Researcher: The target is a UspA domain-containing protein from an Alphaproteobacteria bacterium: MFTKILVPTDGSVHAEKAERLGADLALTYGAELVFLSVIEGGALTSVGKQLVREKGLDVGVLVGTPQMAMHAPEGAPVVPEAEHTLASSRIQAELAERLASDAKARAESLGVGKVKGLTRDGKVAEAILEAAADENVDLIVMGSRGLGSLKGLLVGSVSTKVSHLAECTCISVK

The starting design is a 74-residue minibinder: SFKEQVEKAAEIFREVKEEYPGLSVKEQIKIFSKKFKKEFKDAPPYERSIVKSIHKVFKLFFKKGITDPYIYIN

Computed backbone of the complex, before any changes:
Amino acid sequence: MFTKILVPTDGSVHAEKAERLGADLALTYGAELVFLSVIEGGALTSVGKQLVREKGLDVGVLVGTPQMAMHAPEGAPVVPEAEHTLASSRIQAELAERLASDAKARAESLGVGKVKGLTRDGKVAEAILEAAADENVDLIVMGSRGLGSLKGLLVGSVSTKVSHLAECTCISVK
Amino acid sequence: SFKEQVEKAAEIFREVKEEYPGLSVKEQIKIFSKKFKKEFKDAPPYERSIVKSIHKVFKLFFKKGITDPYIYIN
């Protein structure tokens, strides 16, 4: 019997399978369902960029000085490194919030009564373990990396690390 | 919020520029970073990456000699 289920989600096919299983288990046990999307640092992946376009996310960050703004061509970045850094960080946070919100909405449409979405920042496995502890979950349901993720591995490094370190039951969905 | 965090960092930036104008860029960055970390020490887990990015950007402003940056957020 489970009372609180954590489902990490990143918008991938494997994450979507884990979302569905988590929702089915939440319905079966009357458990609370918690979706987690992790804000990864650095540049957006190609998958991340596609999701930003598909979801229509648009953030505007302009950085400059009064003197540079007077002389810059319209639309040209004035301090491009600063603009890129702030915009990238903000769009990744917005994407994570959207992914968690969308997963919540899908589970609600399936009839799950107690659902929430969370975001966390940092390394994915650590963020999952931190959220699991903070929320006092008794089950983690996560996607595996499938056969094409890493040569010779059937389960991704995140799933493996979480399974070894978590103090609750873990399910890796293939 | 993101805007409030950027505005607070801008306040610290101006404070360092006004109080320590004769120090080297490296020394100003060191003082800025100390004040910045104190201000944002209790940032929640979902804001850590954004806070790091803001820190990096304002250090860049010191390195480039920018004295009055404006930041517009949509």
């Amino acid at each position: 019997m489970f009372t609180k289920i954590l489902v990490p989600t990143d918008g991938s096919v494997h994450a979507e399978k884990a979302e569905r299983l988590g929702a089915d288990l939440a319905l079966t046990y009357g458990a609370e369902l918690v979706f987690l999307s992790v804000i990864e640092g650095g540049a957006l992946t190609s998958v991340g960029k596609q999701l930003v376009r598909e979801k229509g996310l648009d953030v505007g960050v302009l950085v400059g000085t009064p003197q540079m703004a007077m002389h810059a061509p319209e639309g040209a970045p004035v301090v491009p490194e600063a603009e890129h850094t702030l915009a990238s960080s903000r769009i990744q946070a917005e994407l994570a919030e959207r992914l968690a919100s969308d997963a919540k909405a899908r589970a609600e449409s399936l009839g799950v009564g107690k659902v929430k979405g969370l975001t966390r920042d940092g390394k994915v496995a650590e963020a999952i373990l931190e959220a699991a502890a903070d929320e006092n979950v008794d089950l983690i349901v996560m996607g595996s990396r499938g056969l094409g993720s890493l040569k010779g591995l059937l389960v991704g490094s995140v799933s493996t690390k979480v399974s070894h370190l978590a103090e609750c039951t873990c399910i890796s969905v293939k | 919020s993101f805007k409030e965090q950027v505005e607070k960092a801008a306040e610290i930036f101006r404070e360092v520029k006004e109080e320590y104008p004769g120090l080297s860029v490296k020394e100003q960055i060191k003082i800025f970073s100390k004040k910045f970390k104190k201000e944002f020490k209790d940032a929640p887990p979902y804001e850590r990456s954004i806070v790091k990015s803001i820190h990096k950007v304002f250090k860049l402003f010191f390195k480039k000699g920018i004295t009055d940056p404006y930041i517009y957020i949509n």

How does it sit on the target?

Modeller: The structures and binding outcomes here are all computed predictions, not measurements. The binder's third helix lies along the target helix bearing A82, L86, S89 and A93. Near its start, binder P45 rests against target R120, and binder R48 forms a salt bridge with target E130. At the binder's C-terminus, a strand pairs with a target strand: Y70, Y72 and N74 make backbone hydrogen bonds to target G64, L62 and G60. F2, from the binder's first helix, leans on target L86 and R90.

Researcher: Each design is compared with the best so far, the parent sequence. What happens with the binder edits S53Q and L60K together?

Modeller: That design underperforms in silico. In the parent sequence, S53 hydrogen-bonds to target S89, and L60 lies against target E81 and A82. Both replacements are longer and polar, but the variant has no reliable pose, and neither edit can be blamed individually.

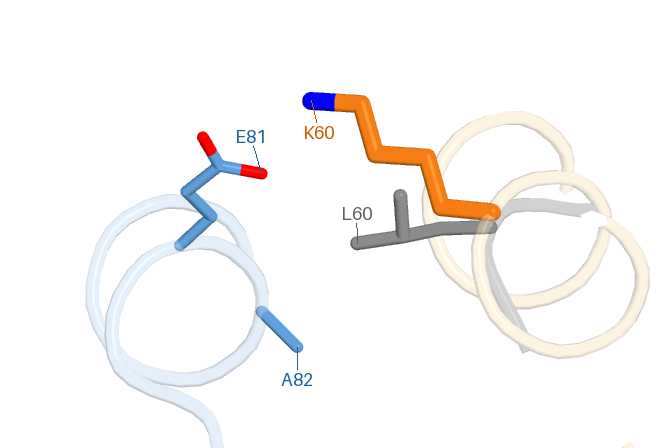
L60K beside target E81 and A82, with the old side chain gray, the new one orange and target residues blue. Dashes in these pictures mark polar contacts in a single prediction; a bond that most other predictions lack is treated as absent in the text.

Researcher: And F2W?

Modeller: Predicted binding is about the same. Tryptophan keeps phenylalanine's contacts with target L86 and R90 and also reaches S89. The site seems to accept either ring, and F2 stays.

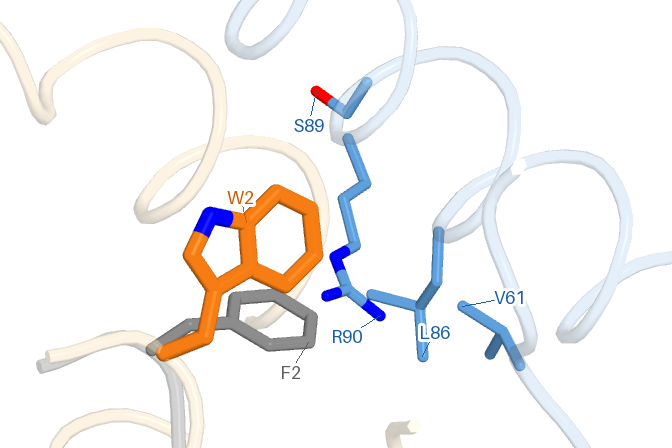
F2W with target V61, L86, S89 and R90.

Researcher: How does I54Y with Y70V fare?

Modeller: Predicted binding is weaker, so both are dropped. Binder I54 only grazes target L86, while Y70 pairs with target G64 and lies against T65 and P66. A bulky tyrosine could crowd the helix, or valine could cover too little beside the strand, but the variant's placement is too uncertain to tell.

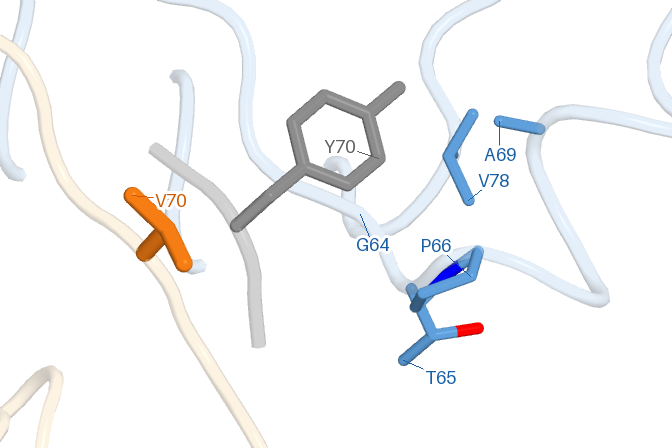
Y70V, laid onto the earlier design's pose, near target G64, T65 and P66.

Researcher: What about I71V alone?

Modeller: It underperforms in silico, and I71 is kept. This strand residue sits against target V63, and valine is a methyl group shorter. No dependable pose emerges, so I can only infer that the hydrophobic contact needs isoleucine's reach.

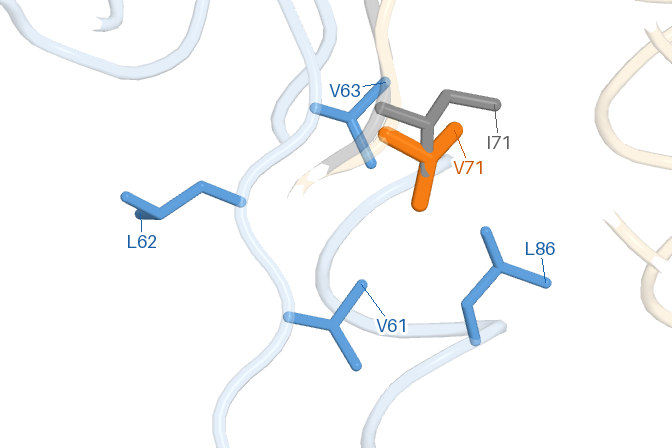
I71V among target V61, L62, V63 and L86.

Researcher: Suppose L60N is combined with Y70Q.

Modeller: The pair gives weaker predicted binding and is set aside. Polar amides replace the leucine on target E81 and A82 and the ring on target T65 and P66. Lost nonpolar packing is a plausible cause, though there is no trustworthy pose and the edits cannot be separated.

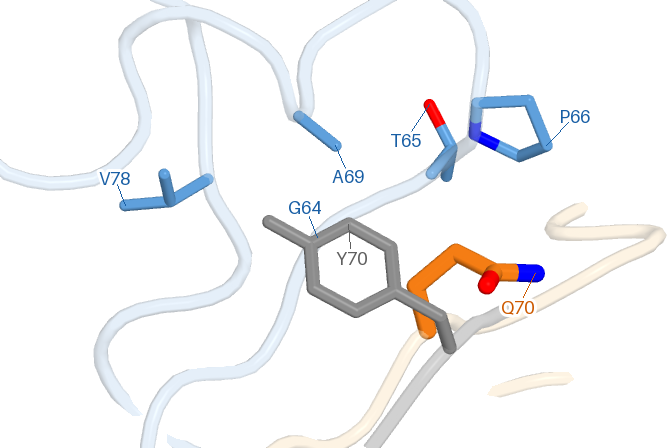
Y70Q near target G64, T65 and P66.

Researcher: What does I54V do?

Modeller: It is level with the parent sequence in silico. Valine brushes target L86 just as isoleucine does, so the missing methyl probably has little to do at the interface. I54 remains.

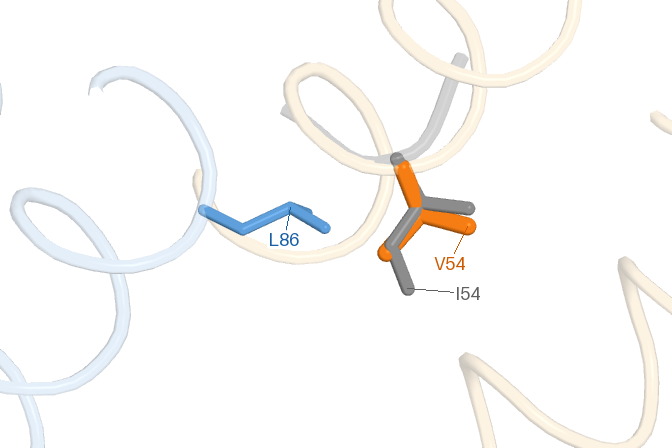
I54V beside target L86.

Researcher: And F61Q together with D68Q?

Modeller: Predicted binding is far weaker, and neither is kept. Binder F61 nestles among target V63, V79 and A82, whereas D68 only skims target G64, T65 and P66. Putting an amide into that hydrophobic patch is the likelier culprit, but the edits come together and the variant cannot be placed with confidence.

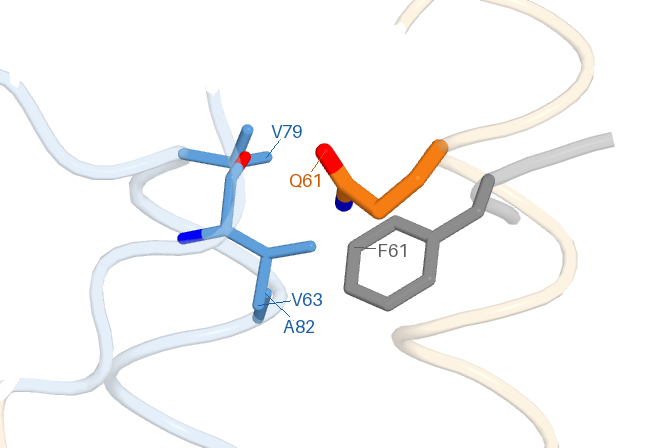
F61Q with target V63, V79 and A82.

Researcher: What comes of Y46S?

Modeller: This design outperforms the parent sequence in silico and takes its place. Tyrosine, early in the third helix, lightly touches target I39, T119, R120 and D121. Serine skims just I39 and T119, and binder R48 stops packing against target D121. These contacts don't explain the gain; perhaps the ring is awkward bulk there.

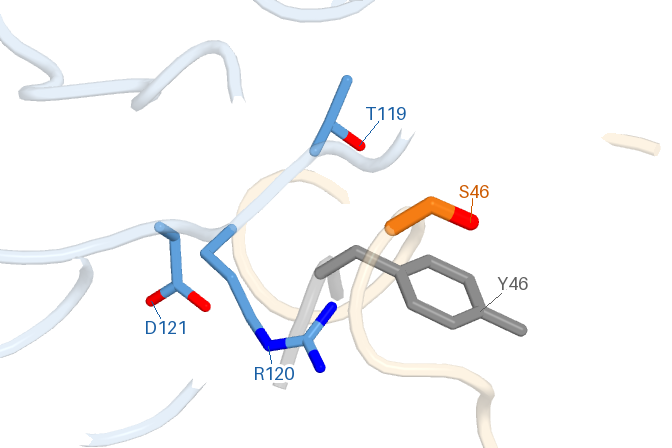
Y46S near target T119, R120 and D121.

Researcher: With S46 in place, how does S49F do?

Modeller: Predicted binding is far stronger, and F49 is carried forward. In the parent sequence, serine makes a backbone hydrogen bond to target S89 and rests against D121. Phenylalanine lacks that bond but packs against target I39, G41, S89, Q92 and D121. The ring probably fills a hollow between the target's helix and strands that serine leaves open, burying nonpolar surface.

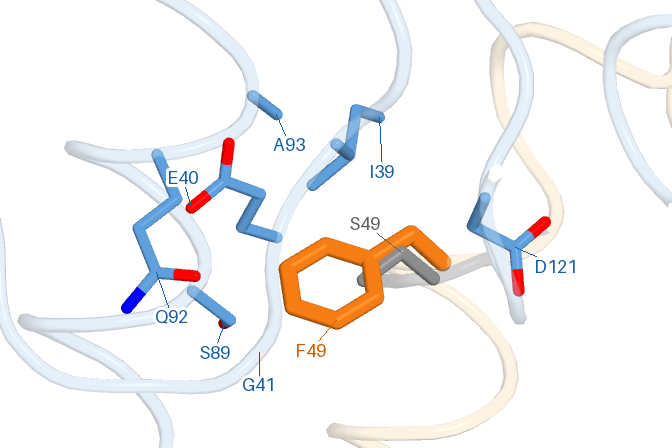
S49F among target I39, G41, S89, Q92 and D121.

Researcher: What about Y70H?

Modeller: There is no appreciable change in predicted binding, so Y70 stays. Histidine preserves the backbone bond to target G64 but gives up the packing on T65, while binder I71 picks up target L86. A smaller aromatic ring appears adequate.

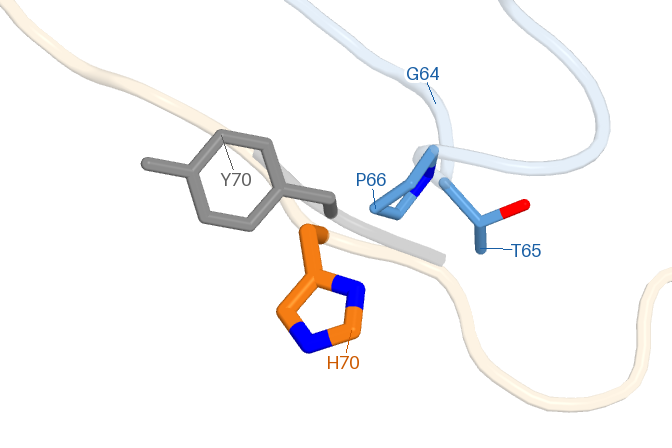
Y70H beside target G64, T65 and P66.

Researcher: And S46E?

Modeller: It performs much like the parent sequence in silico. Serine now grazes target E97 and T119, and glutamate grazes T119 and R120 without forming a salt bridge. The position seems tolerant of either polar side chain, and S46 is retained.

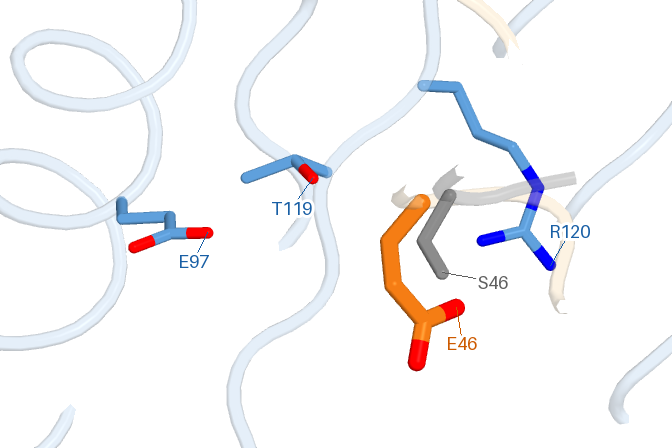
S46E near target E97, T119 and R120.

Researcher: How do I50L and D68E do together?

Modeller: They yield stronger predicted binding, and both enter the parent sequence. In the third helix, L50 keeps isoleucine's contacts with target S89 and A93 but lets go of R90. In the loop before the strand, D68 has no persistent target contact, whereas the longer E68 reaches target P66. Leucine's preference for helices or glutamate's reach could help, but neither edit is isolated.

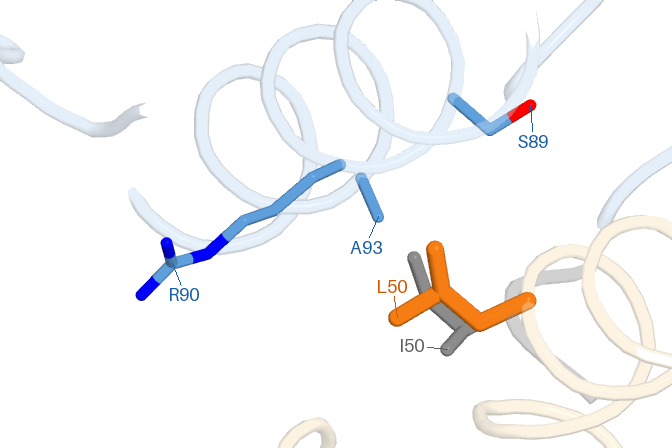
I50L with target S89, R90 and A93.

Researcher: What is the effect of Y70T?

Modeller: The design underperforms in silico and is not adopted. Threonine holds the backbone bond to target G64 and loses the packing on T65, while binder L50 gains target R90. Histidine loses T65 too without a penalty, so that contact alone can't explain it. A flat ring may suit this spot better than a short, branched side chain.

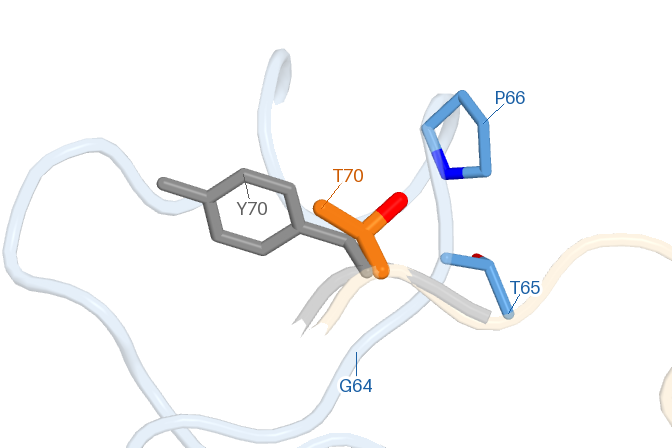
Y70T beside target G64, T65 and P66.

Researcher: And I73V?

Modeller: Predicted binding is essentially unchanged. Either side chain makes only glancing contact with target G60 and R90, which suggests that this strand position does little packing against the target. I73 stays.

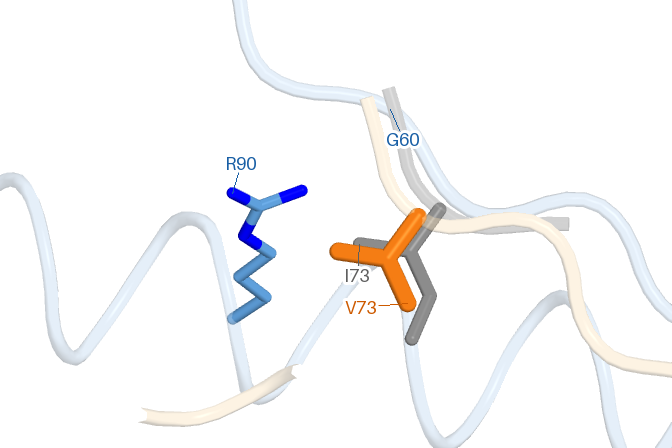
I73V near target G60 and R90.

Researcher: What happens with S53G?

Modeller: Predicted binding is weaker, so serine is kept. Its hydrogen bond to target S89 disappears, and glycine merely brushes T85, L86 and S89. Elsewhere, binder L50 and K56 gain target R90 and T85, while binder F61 and E68 lose target A82 and P66. The missing bond may be responsible, along with glycine's tendency to loosen helices.

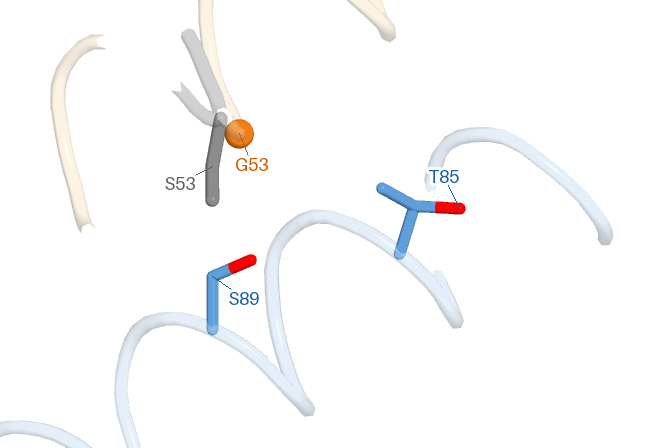
S53G beside target T85 and S89.

Researcher: Which design is best overall?

Modeller: The one carrying Y46S, S49F, I50L and D68E. It far outperforms the starting design in silico, with a confidently predicted interface. Its sequence is: SFKEQVEKAAEIFREVKEEYPGLSVKEQIKIFSKKFKKEFKDAPPSERFLVKSIHKVFKLFFKKGITEPYIYIN

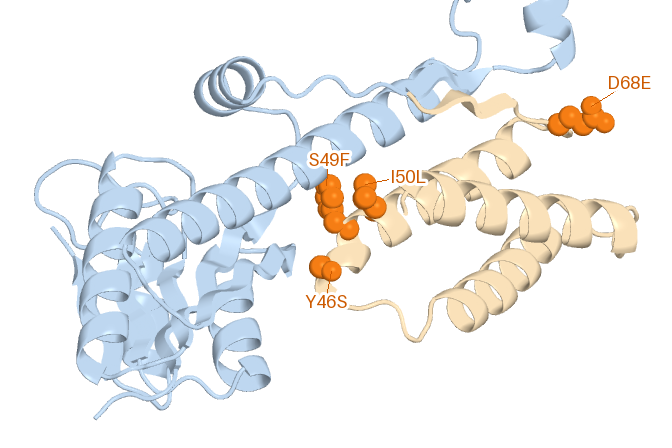
The final complex, with the target pale blue, the binder pale orange and side chains that differ from the start as orange spheres.

Researcher: So what does this target want from a binder?

Modeller: The predictions favor a helix laid along the target's A82 to A93 stretch, plus a strand paired with its G60 to G64 backbone. On the binder's helix, the clearest gain comes from phenylalanine at 49, reaching toward target I39 and Q92. The best design also has serine at 53 bonding to target S89, and hydrophobic L50, V57, L60 and F61, although their separate contributions are untested. Binder R48 and K52 form salt bridges with target D121, and R48 with E130 too, despite lying near the like-charged R120.

On the strand, the predictions favor isoleucine at 71 against target V63 and an aromatic ring at 70, with E68 in the preceding loop meeting target P66. Position 46 does better with serine than tyrosine and accepts glutamate, while 2, 54 and 73 tolerate the conservative swaps tried. The edits to avoid are glycine at 53, threonine at 70 and valine at 71. Polar replacements at 60 and 61 also look unfavorable, though they appear only alongside other edits.